# Swaps in a minibinder against a NUDIX domain-containing protein

The binder covers a patch of a NUDIX domain-containing protein from Parabacteroides where a β-strand lies beside the C-terminal helix. This surface offers hydrophobic side chains, acidic groups and strand backbone available for hydrogen bonding.

Target sequence: MARQVYAVIGDTNQRKILVFRKKEYAYFYENEHFYSDPSPYFRYYPQGKYVIHGGGQYCFPGGGTTNFEPESHAAYRELREETGLALVDGQYPQLEFSFKEFYALYINVGGDFNDIFARIACAFQSRERALREIQAEIGHLREADYNDPETFDCAVRDAAFGKLKNISIVDDELQNMRVERLDNMFGRIFDPTSPTTGWFYKIQNTLKEVL

Starting binder, 63 residues: MASYKEPSKEALKTLVRYARTGDEEDLKKLVEYAKENARVYRAAIRFIPNPRKLRKFLELFGQ

Folding the sequences together gives this model.
């Protein structure tokens, strides 16, 4: 059964973590390639695709597991896909939290925290620069102006891939990030039963209590 | 036989305090939690970064 998993980057000694905001509209998914060929699942959406569940809200990198995928593996994979940050399991101290409906992996990067923040910020900046260039070229295109969806997809895909092939972010679901200190975070000020925000604040409250 | 249930919040708090401070009472409590729950043992070996603190944990656990 697929589960939702989340990755939380933090510095335990400084009691701070990275918190992200979800995009309302994502422009691409599956930005991967085999040598110089894009993934056959690569898609670019010139008007953006609405991000289901929690668009514009605070979040952690995450998503669903695939078949037979261990939850910790999925957390590292989702982190890489959404931020470009490729960490190796065992590289840093970590804690796992299994909740009824989701799983969270806390990764204590310690003194590397500022370097990791800078690496993700750079990945976001590079992505946004590429998106501006793509949108200048093809942002006006509309599917309705084409004979069929495949012709539209091909025209868009070729133009977009040229700008995205060197971008480490695979799925365009995260808008930005900020540092949040656990001591300054709200306690239980949000409804933990909310399907759109409850998981986020449950993770925060658990980390505040345990760390 | 050791449990595979999710570690209690008290066990995780004890782990985090020991990892930070090396406190001997927390070490003793942590070892007891780890003997009762294999997930606590795994969390300890994955989360304690200081080699001396980890060695003390492993030595006491093996008693």
């Amino acid at each position: 059964m697929a589960r939702q998993v989340y990755a939380v980057i933090g510095d335990t000694n400084q009691r701070k973590i990275l918190v992200f905001r979800k995009k309302e509209y994502a422009y691409f998914y599956e930005n991967e390639h085999f040598y110089s060929d894009p993934s056959p699942y690569f898609r670019y959406y010139p008007q953006g695709k609405y991000v289901i569940h929690g668009g514009g809200q605070y979040c952690f990198p995450g998503g669903g597991t695939t078949n037979f995928e261990p939850e910790s593996h999925a957390a590292y994979r989702e982190l890489r896909e959404e931020t470009g940050l490729a960490l190796v399991d065992g590289q840093y101290p970590q804690l796992e939290f299994s909740f009824k409906e989701f799983y969270a992996l806390y990764i204590n990067v310690g003194g590397d925290f500022n370097d990791i923040f800078a690496r993700i910020a750079c990945a976001f900046q590079s992505r946004e620069r590429a998106l501006r260039e793509i949108q200048a070229e093809i942002g006006h295109l509309r599917e309705a102006d084409y004979n069929d969806p495949e012709t539209f997809d091909c025209a868009v895909r070729d133009a977009a891939f040229g700008k995205l092939k060197n971008i480490s972010i695979v799925d365009d679901e995260l808008q930005n990030m900020r540092v949040e200190r656990l001591d300054n975070m709200f306690g239980r000020i949000f409804d933990p039963t909310s399907p759109t925000t409850g998981w986020f604040y449950k993770i925060q409250n658990t980390l505040k209590e345990v760390l | 036989m050791a449990s595979y249930k999710e570690p209690s919040k008290e066990a995780l708090k004890t782990l985090v305090r020991y990892a930070r401070t090396g406190d001997e009472e927390d070490l003793k409590k942590l070892v007891e939690y780890a003997k009762e729950n294999a997930r606590v043992y795994r969390a300890a070996i994955r989360f304690i970064p200081n080699p001396r603190k980890l060695r003390k944990f492993l030595e006491l656990f093996g008693q």

In the starting complex, binder helix 1 lies against target F97, E209, V210 and L211, while the loop before it reaches F97 and S98. Binder helix 3 meets target P93, Q94, L95 and Y106. All structures and effects on binding described here are computed, and none comes from an experiment. Every swap is made in the binder, and each variant is compared with its parent sequence, the best design up to that point.

## F47K

F47, in binder helix 3, rests against target P93, Q94, L95 and Y106. The prediction is that F47K probably impairs binding severely. The variant cannot be placed on the target with confidence, so the lysine's contacts are unknown. A likely reason is that a charged, flexible chain is a poor substitute for an aromatic ring on this largely nonpolar patch. F47 stays.

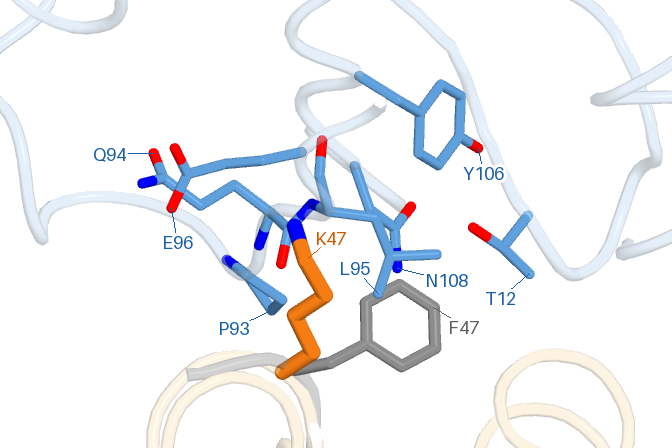
F47K laid onto the parent's pose, with the old side chain gray, the new one orange and target residues, including P93, Q94, L95 and Y106, blue. The close-ups each come from a single predicted structure, whose polar contacts are dashed; the text goes by what most predictions agree on, which may be fewer bonds.

## R46N/P49G

R46, in helix 3, lies against target Q94, and their backbones share a hydrogen bond. P49, in the following loop, contacts target P93. In the model, R46N/P49G appears beneficial to binding.

N46 keeps the backbone bond without the packing, G49 only grazes P93, and binder K13 and V16 lose contact with target V210. These losses do not explain the gain. Glycine may let the end of the helix settle more comfortably, but neither swap can be credited alone. Both enter the parent sequence.

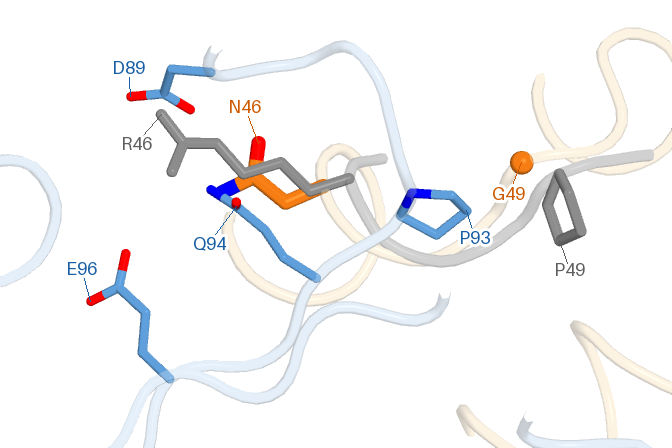
R46N/P49G with target D89, P93, Q94 and E96.

## A2S

A2, in the binder's N-terminal loop, has no lasting contact with the target. The A2S variant is compared with the parent sequence, and its predicted binding is judged about equivalent. Serine finds no steady partner either, which may be why the added hydroxyl matters little, although binder E6 loses its packing against target S98. The swap is not kept.

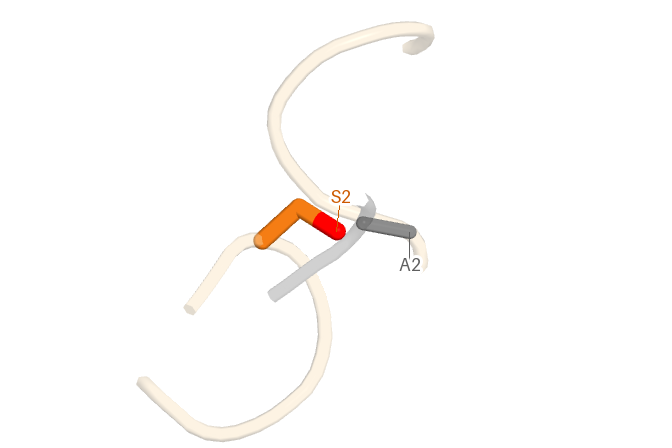
A2S, with no target residue near enough to be drawn.

## K13N

K13, in helix 1, leans on target E209. Computationally, the binder carrying K13N binds far less favorably than the parent sequence. No reliable pose emerges. Asparagine is shorter and neutral, so it plausibly lacks both the reach and the positive charge that suit this acidic spot on the target helix. K13 is retained.

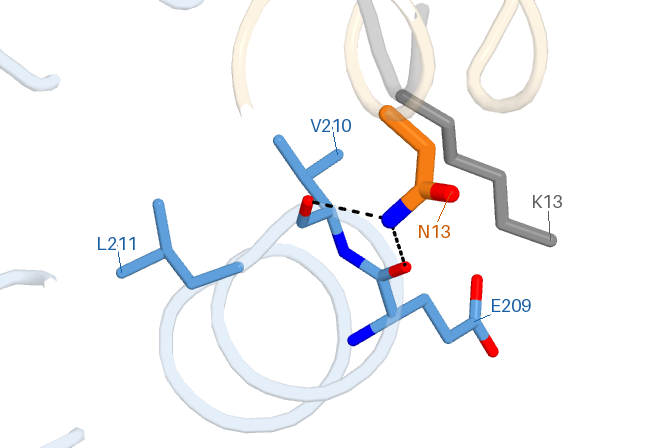
K13N with target E209, V210 and L211.

## F47L

Leucine replaces the ring that contacts target P93, Q94, L95 and Y106. For this variant, predicted binding is much weaker than that of the parent sequence. The model gives no trustworthy placement for the binder. Since leucine is also nonpolar, hydrophobicity alone seems insufficient, and the patch may need the broad, flat face of phenylalanine. The parent sequence is unchanged.

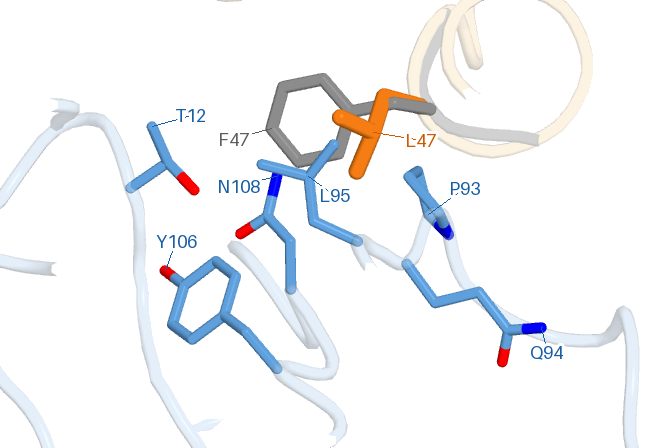
F47L laid onto the parent's pose, with target T12, P93, Q94, L95, Y106 and N108.

## R39K

R39, in helix 3, only brushes target S98. R39K probably improves binding, according to the calculation. K39 makes no persistent target contact, while binder V16 regains its contact with target V210. The swap keeps the positive charge but removes the bulky guanidinium group, which might allow a better seating of the binder. Any such effect would be indirect. K39 is carried forward.

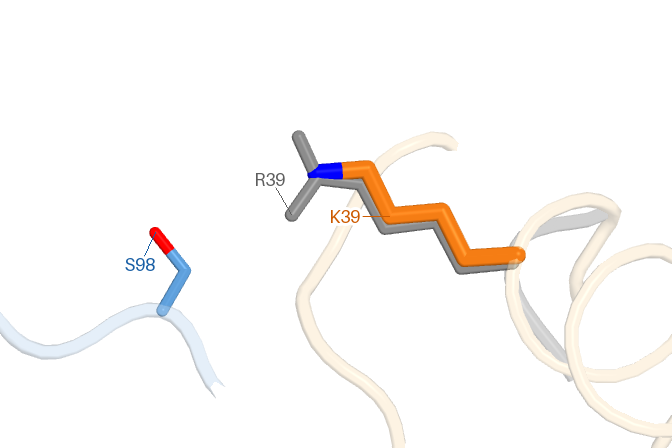
R39K with target S98.

## R20Q/N46F

R20, in helix 1, lightly touches target T12, N13 and L211, and binder N46 holds the backbone hydrogen bond to target Q94. R20Q/N46F appears detrimental to modelled binding.

Q20 settles against target T12 and hydrogen-bonds to target N13, and F46 preserves the backbone bond. Binder R42 gains a salt bridge to target E96, but binder K13 loses its packing against target E209. That loss, or an aromatic ring left without a packing partner, may outweigh the new polar contacts. The effects of the swaps cannot be separated, and both are dropped.

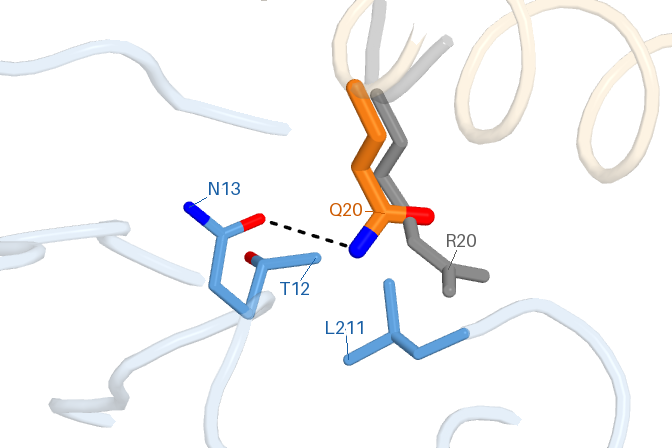
The R20Q swap with target T12, N13 and L211.

## E6V

E6, in the loop before helix 1, makes only glancing contact with target S98 in the current parent. Set against that sequence, the E6V variant is judged far worse in predicted binding. Valine skims S98 in much the same way, so the contacts do not account for the drop. Losing a charged group that can accept hydrogen bonds may matter, as may placing a β-branched residue in the loop. E6 stays.

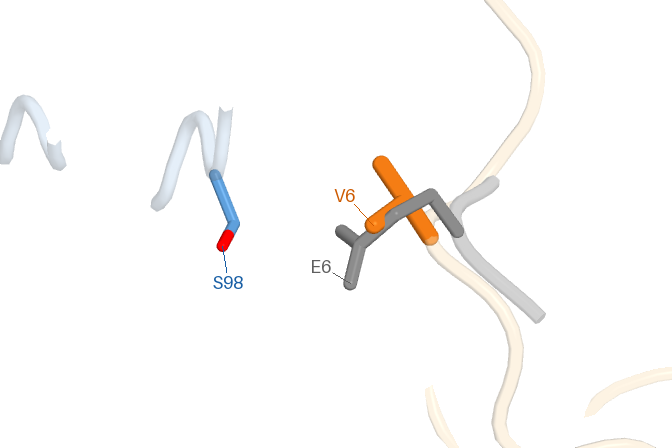
E6V with target S98.

## L12M

L12, in helix 1, sits against target F97 and V210. Computationally, the binder carrying L12M binds less favorably than the parent sequence. Methionine keeps those partners and also reaches target L95, so lost contact is not the explanation. Its more flexible chain may cost more to hold in place. The swap is discarded.

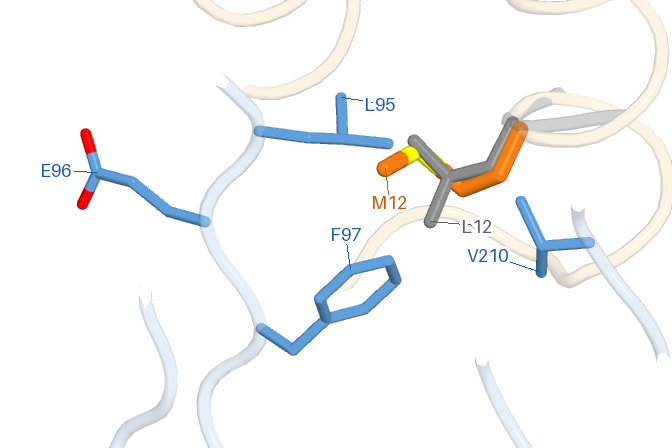
L12M with target L95, E96, F97 and V210.

## V16A/F47L

V16, in helix 1, contacts target V210 and L211, while F47 covers target P93, Q94, L95 and Y106. With V16A/F47L, expected binding is much weaker than that of the parent sequence. The binder's position is too uncertain to assign contacts. Both swaps remove nonpolar surface, but F47L alone is already very damaging in an earlier parent, so the cost of V16A remains unknown. Neither is kept.

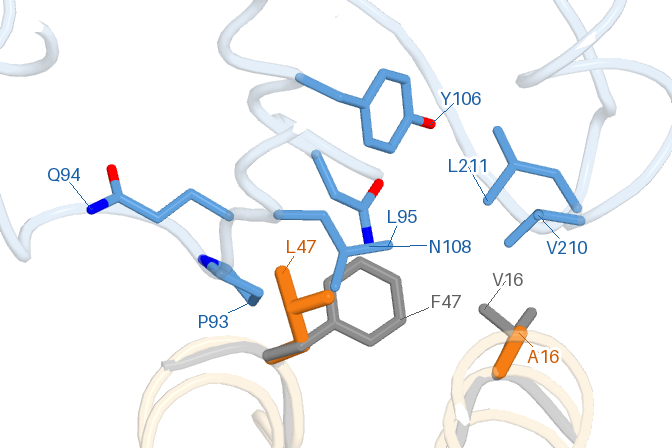
V16A/F47L laid onto the parent's pose, with target residues including P93, L95, Y106, V210 and L211.

## E6S/N46I

Binder E6 grazes target S98, and binder N46 bonds through its backbone to target Q94. In the prediction, E6S/N46I appears highly detrimental to binding.

S6 hydrogen-bonds to the S98 backbone, I46 keeps its backbone bond while packing against target Q94 and E96, and binder R42 forms a salt bridge with E96. These added contacts leave the result unexplained. Loss of the glutamate is a suspect because E6V also fares badly, but N46I may contribute. The parent sequence stands.

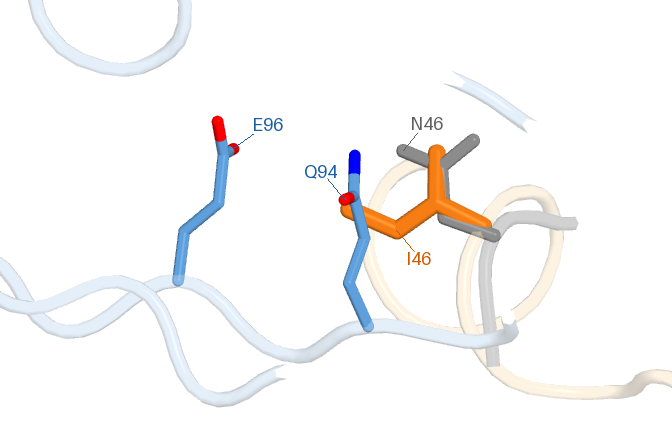
The N46I swap with target Q94 and E96.

## F47W

Tryptophan replaces the phenylalanine that lies on target P93, Q94, L95 and Y106. The F47W variant is weighed against the parent sequence, and its computed binding is judged far worse.

The indole retains those contacts and extends to target T12, N108 and L211. Binder E6 gains a hydrogen bond to target S98, while binder V16 loses target V210. The larger ring may crowd the site and disturb the seating of helix 1, so that touching more of the target gives a poorer fit. F47 is retained.

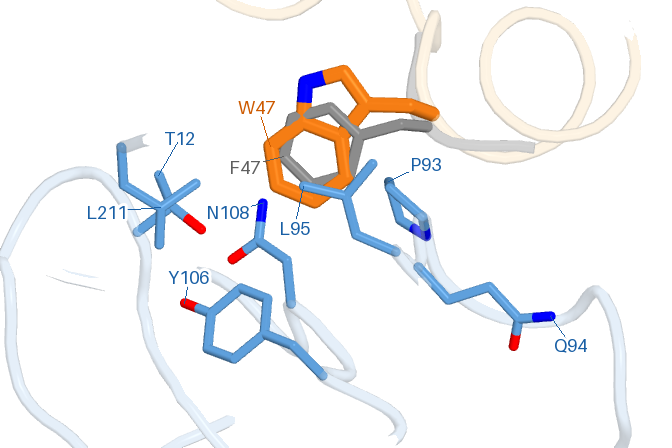
F47W with target T12, P93, Q94, L95, Y106, N108 and L211.

## K9Q

K9, in helix 1, lies along target E209 and forms a salt bridge with it. Computationally, the binder carrying K9Q binds comparably to the parent sequence. Glutamine loses the bridge and only skims target T206, E209 and V210. The ion pair may contribute little overall, as is common when charged groups must give up water to meet. K9 stays in the parent.

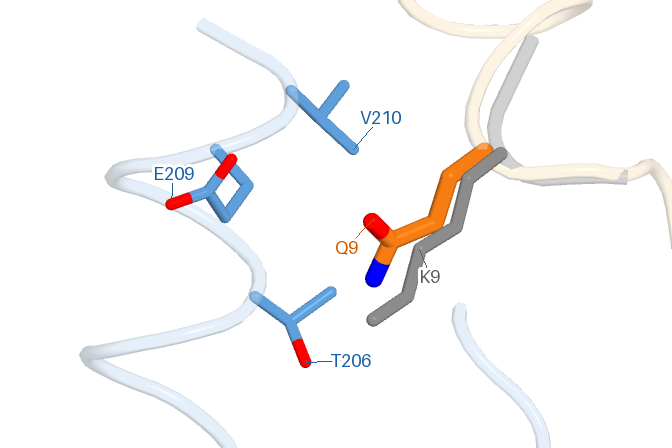
K9Q with target T206, E209 and V210.

## F47Y

This swap adds a hydroxyl to the ring that meets target P93, Q94, L95 and Y106. For the F47Y variant, modelled binding is much weaker than that of the parent sequence.

Tyrosine hydrogen-bonds to target T12 and still contacts P93, Q94 and L95, but it no longer packs against Y106. Binder V16 also loses target V210, as it does with tryptophan. Accommodating the hydroxyl probably displaces the ring, at a cost the new bond does not repay. The swap is dropped.

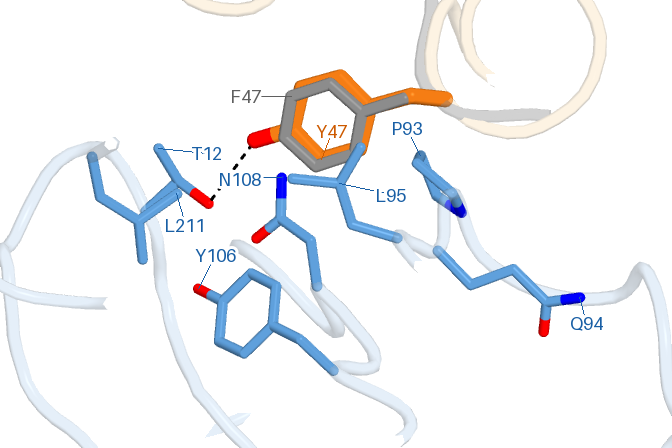
F47Y with target residues including T12, P93, Q94, L95 and Y106.

## K5P/R52K

Neither K5, in the N-terminal loop, nor R52, in helix 4, is in steady contact with the target. By prediction, K5P/R52K probably makes no real difference to binding. P5 and K52 also lack stable target partners, which fits a neutral result, although opposing effects could cancel. Neither swap is carried forward.

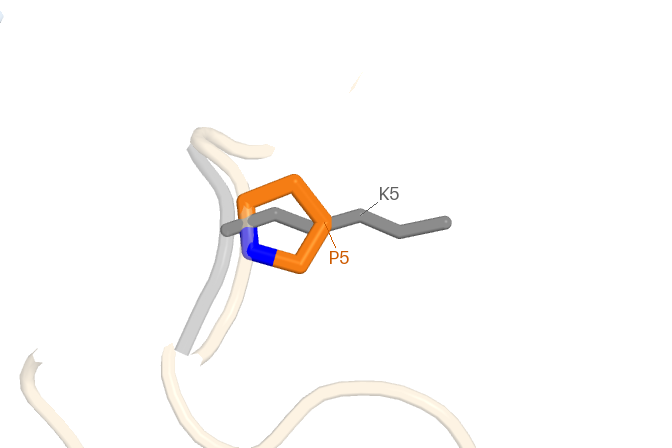
The K5P swap, with no target residue close enough to show.

## L12F

Binder L12 contacts the nonpolar side chains of target F97 and V210. L12F appears largely inconsequential for computed binding.

Phenylalanine keeps these partners and adds target L95. Binder E6 gains contact with F97 and a hydrogen bond to the target S98 backbone, while binder V16 loses V210. The gains and the loss may balance. Evidently a larger side chain can fit here, though reaching L95 brings no net benefit with either methionine or phenylalanine. L12 remains.

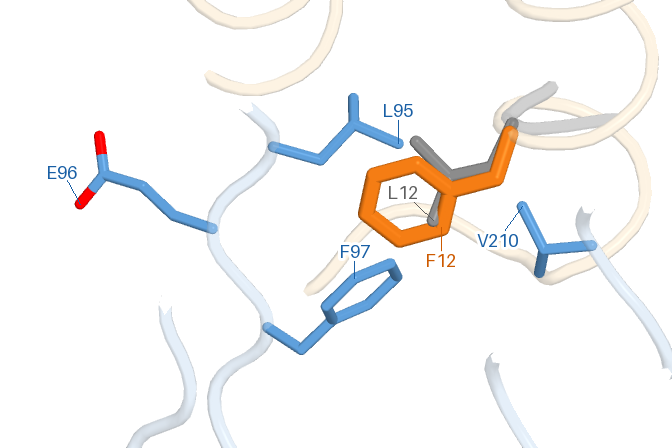
L12F with target L95, E96, F97 and V210.

## A43N

A43, in helix 3, makes only faint contact with target Q94 and L95. The A43N variant is assessed against the parent sequence, and its predicted binding is judged better.

Asparagine nestles against L95 and hydrogen-bonds to the backbone of target E96. Binder R42 gains a salt bridge to E96 and binder E6 a hydrogen bond to the target S98 backbone, while binder L12 loses target F97. The short amide seems well suited to reach strand backbone that alanine's methyl group cannot bond with. The R42 bridge is unlikely to be the whole reason, since it also appears in variants that fare worse. N43 joins the parent sequence.

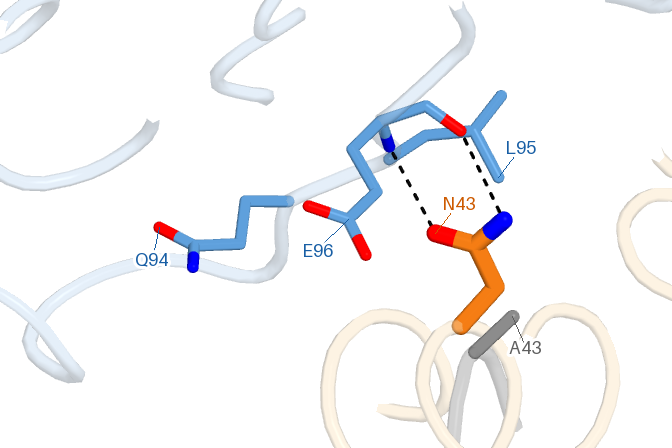
A43N with target Q94, L95 and E96.

## K5P

K5, next to E6 in the binder's N-terminal loop, has no consistent target partner. Computationally, the binder carrying K5P binds far less favorably than the parent sequence.

Proline makes no steady contact either, but the binder shifts on the target. Its restricted backbone may alter how the loop presents E6. Because K5P is tolerated alongside R52K in the parent that lacks N43, the effect seems to depend on the surrounding sequence, and the contacts do not show which difference matters. K5 stays.

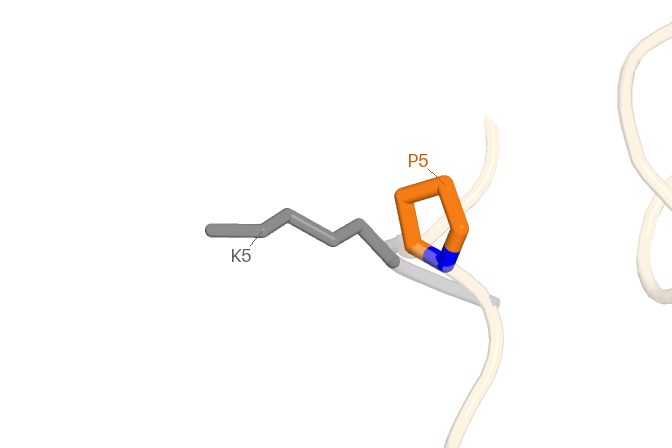
K5P, with no target residue within drawing distance.

## The resulting design

The best design overall is the A43N variant, which carries R39K/A43N/R46N/P49G relative to the start. Its predicted binding is far better than that of the starting binder, and its interface is modelled with confidence.

Final binder: MASYKEPSKEALKTLVRYARTGDEEDLKKLVEYAKENAKVYRNAINFIGNPRKLRKFLELFGQ

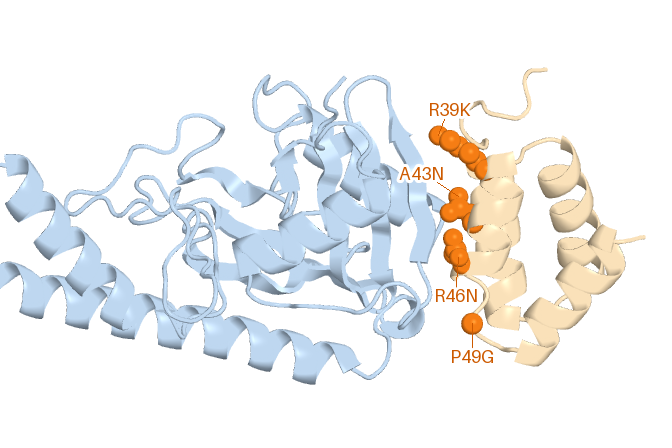
The whole final complex, with the target pale blue, the binder pale orange and the side chains changed by R39K/A43N/R46N/P49G as orange spheres.

## What this target wants from a binder

The predictions most clearly favor phenylalanine at binder position 47, against target P93, Q94, L95 and Y106. Lysine, leucine, tryptophan and tyrosine all fare much worse, suggesting a need for a nonpolar ring of just this size. Along the target strand, they favor hydrogen bonds to backbone, from asparagine at binder position 43 to E96 and from the main chain at position 46 to Q94. Glutamate is preferred at binder position 6, beside target S98. Lysine at 39 and the N46/G49 pair are also favored, for less evident reasons.

At the target's C-terminal end, the favored binder sets lysine at 13 against E209 and V210, with nonpolar residues at 12 and 16 covering V210 and L211. Leucine or phenylalanine serves at 12, whereas methionine does less well. The salt bridge from binder K9 appears dispensable.

The predictions argue against replacing F47, shortening K13 to asparagine, giving up E6 or adding proline at position 5 of the final design. They also discourage choosing a swap merely because it adds contacts, since several variants that touch more of this target are expected to bind it less well.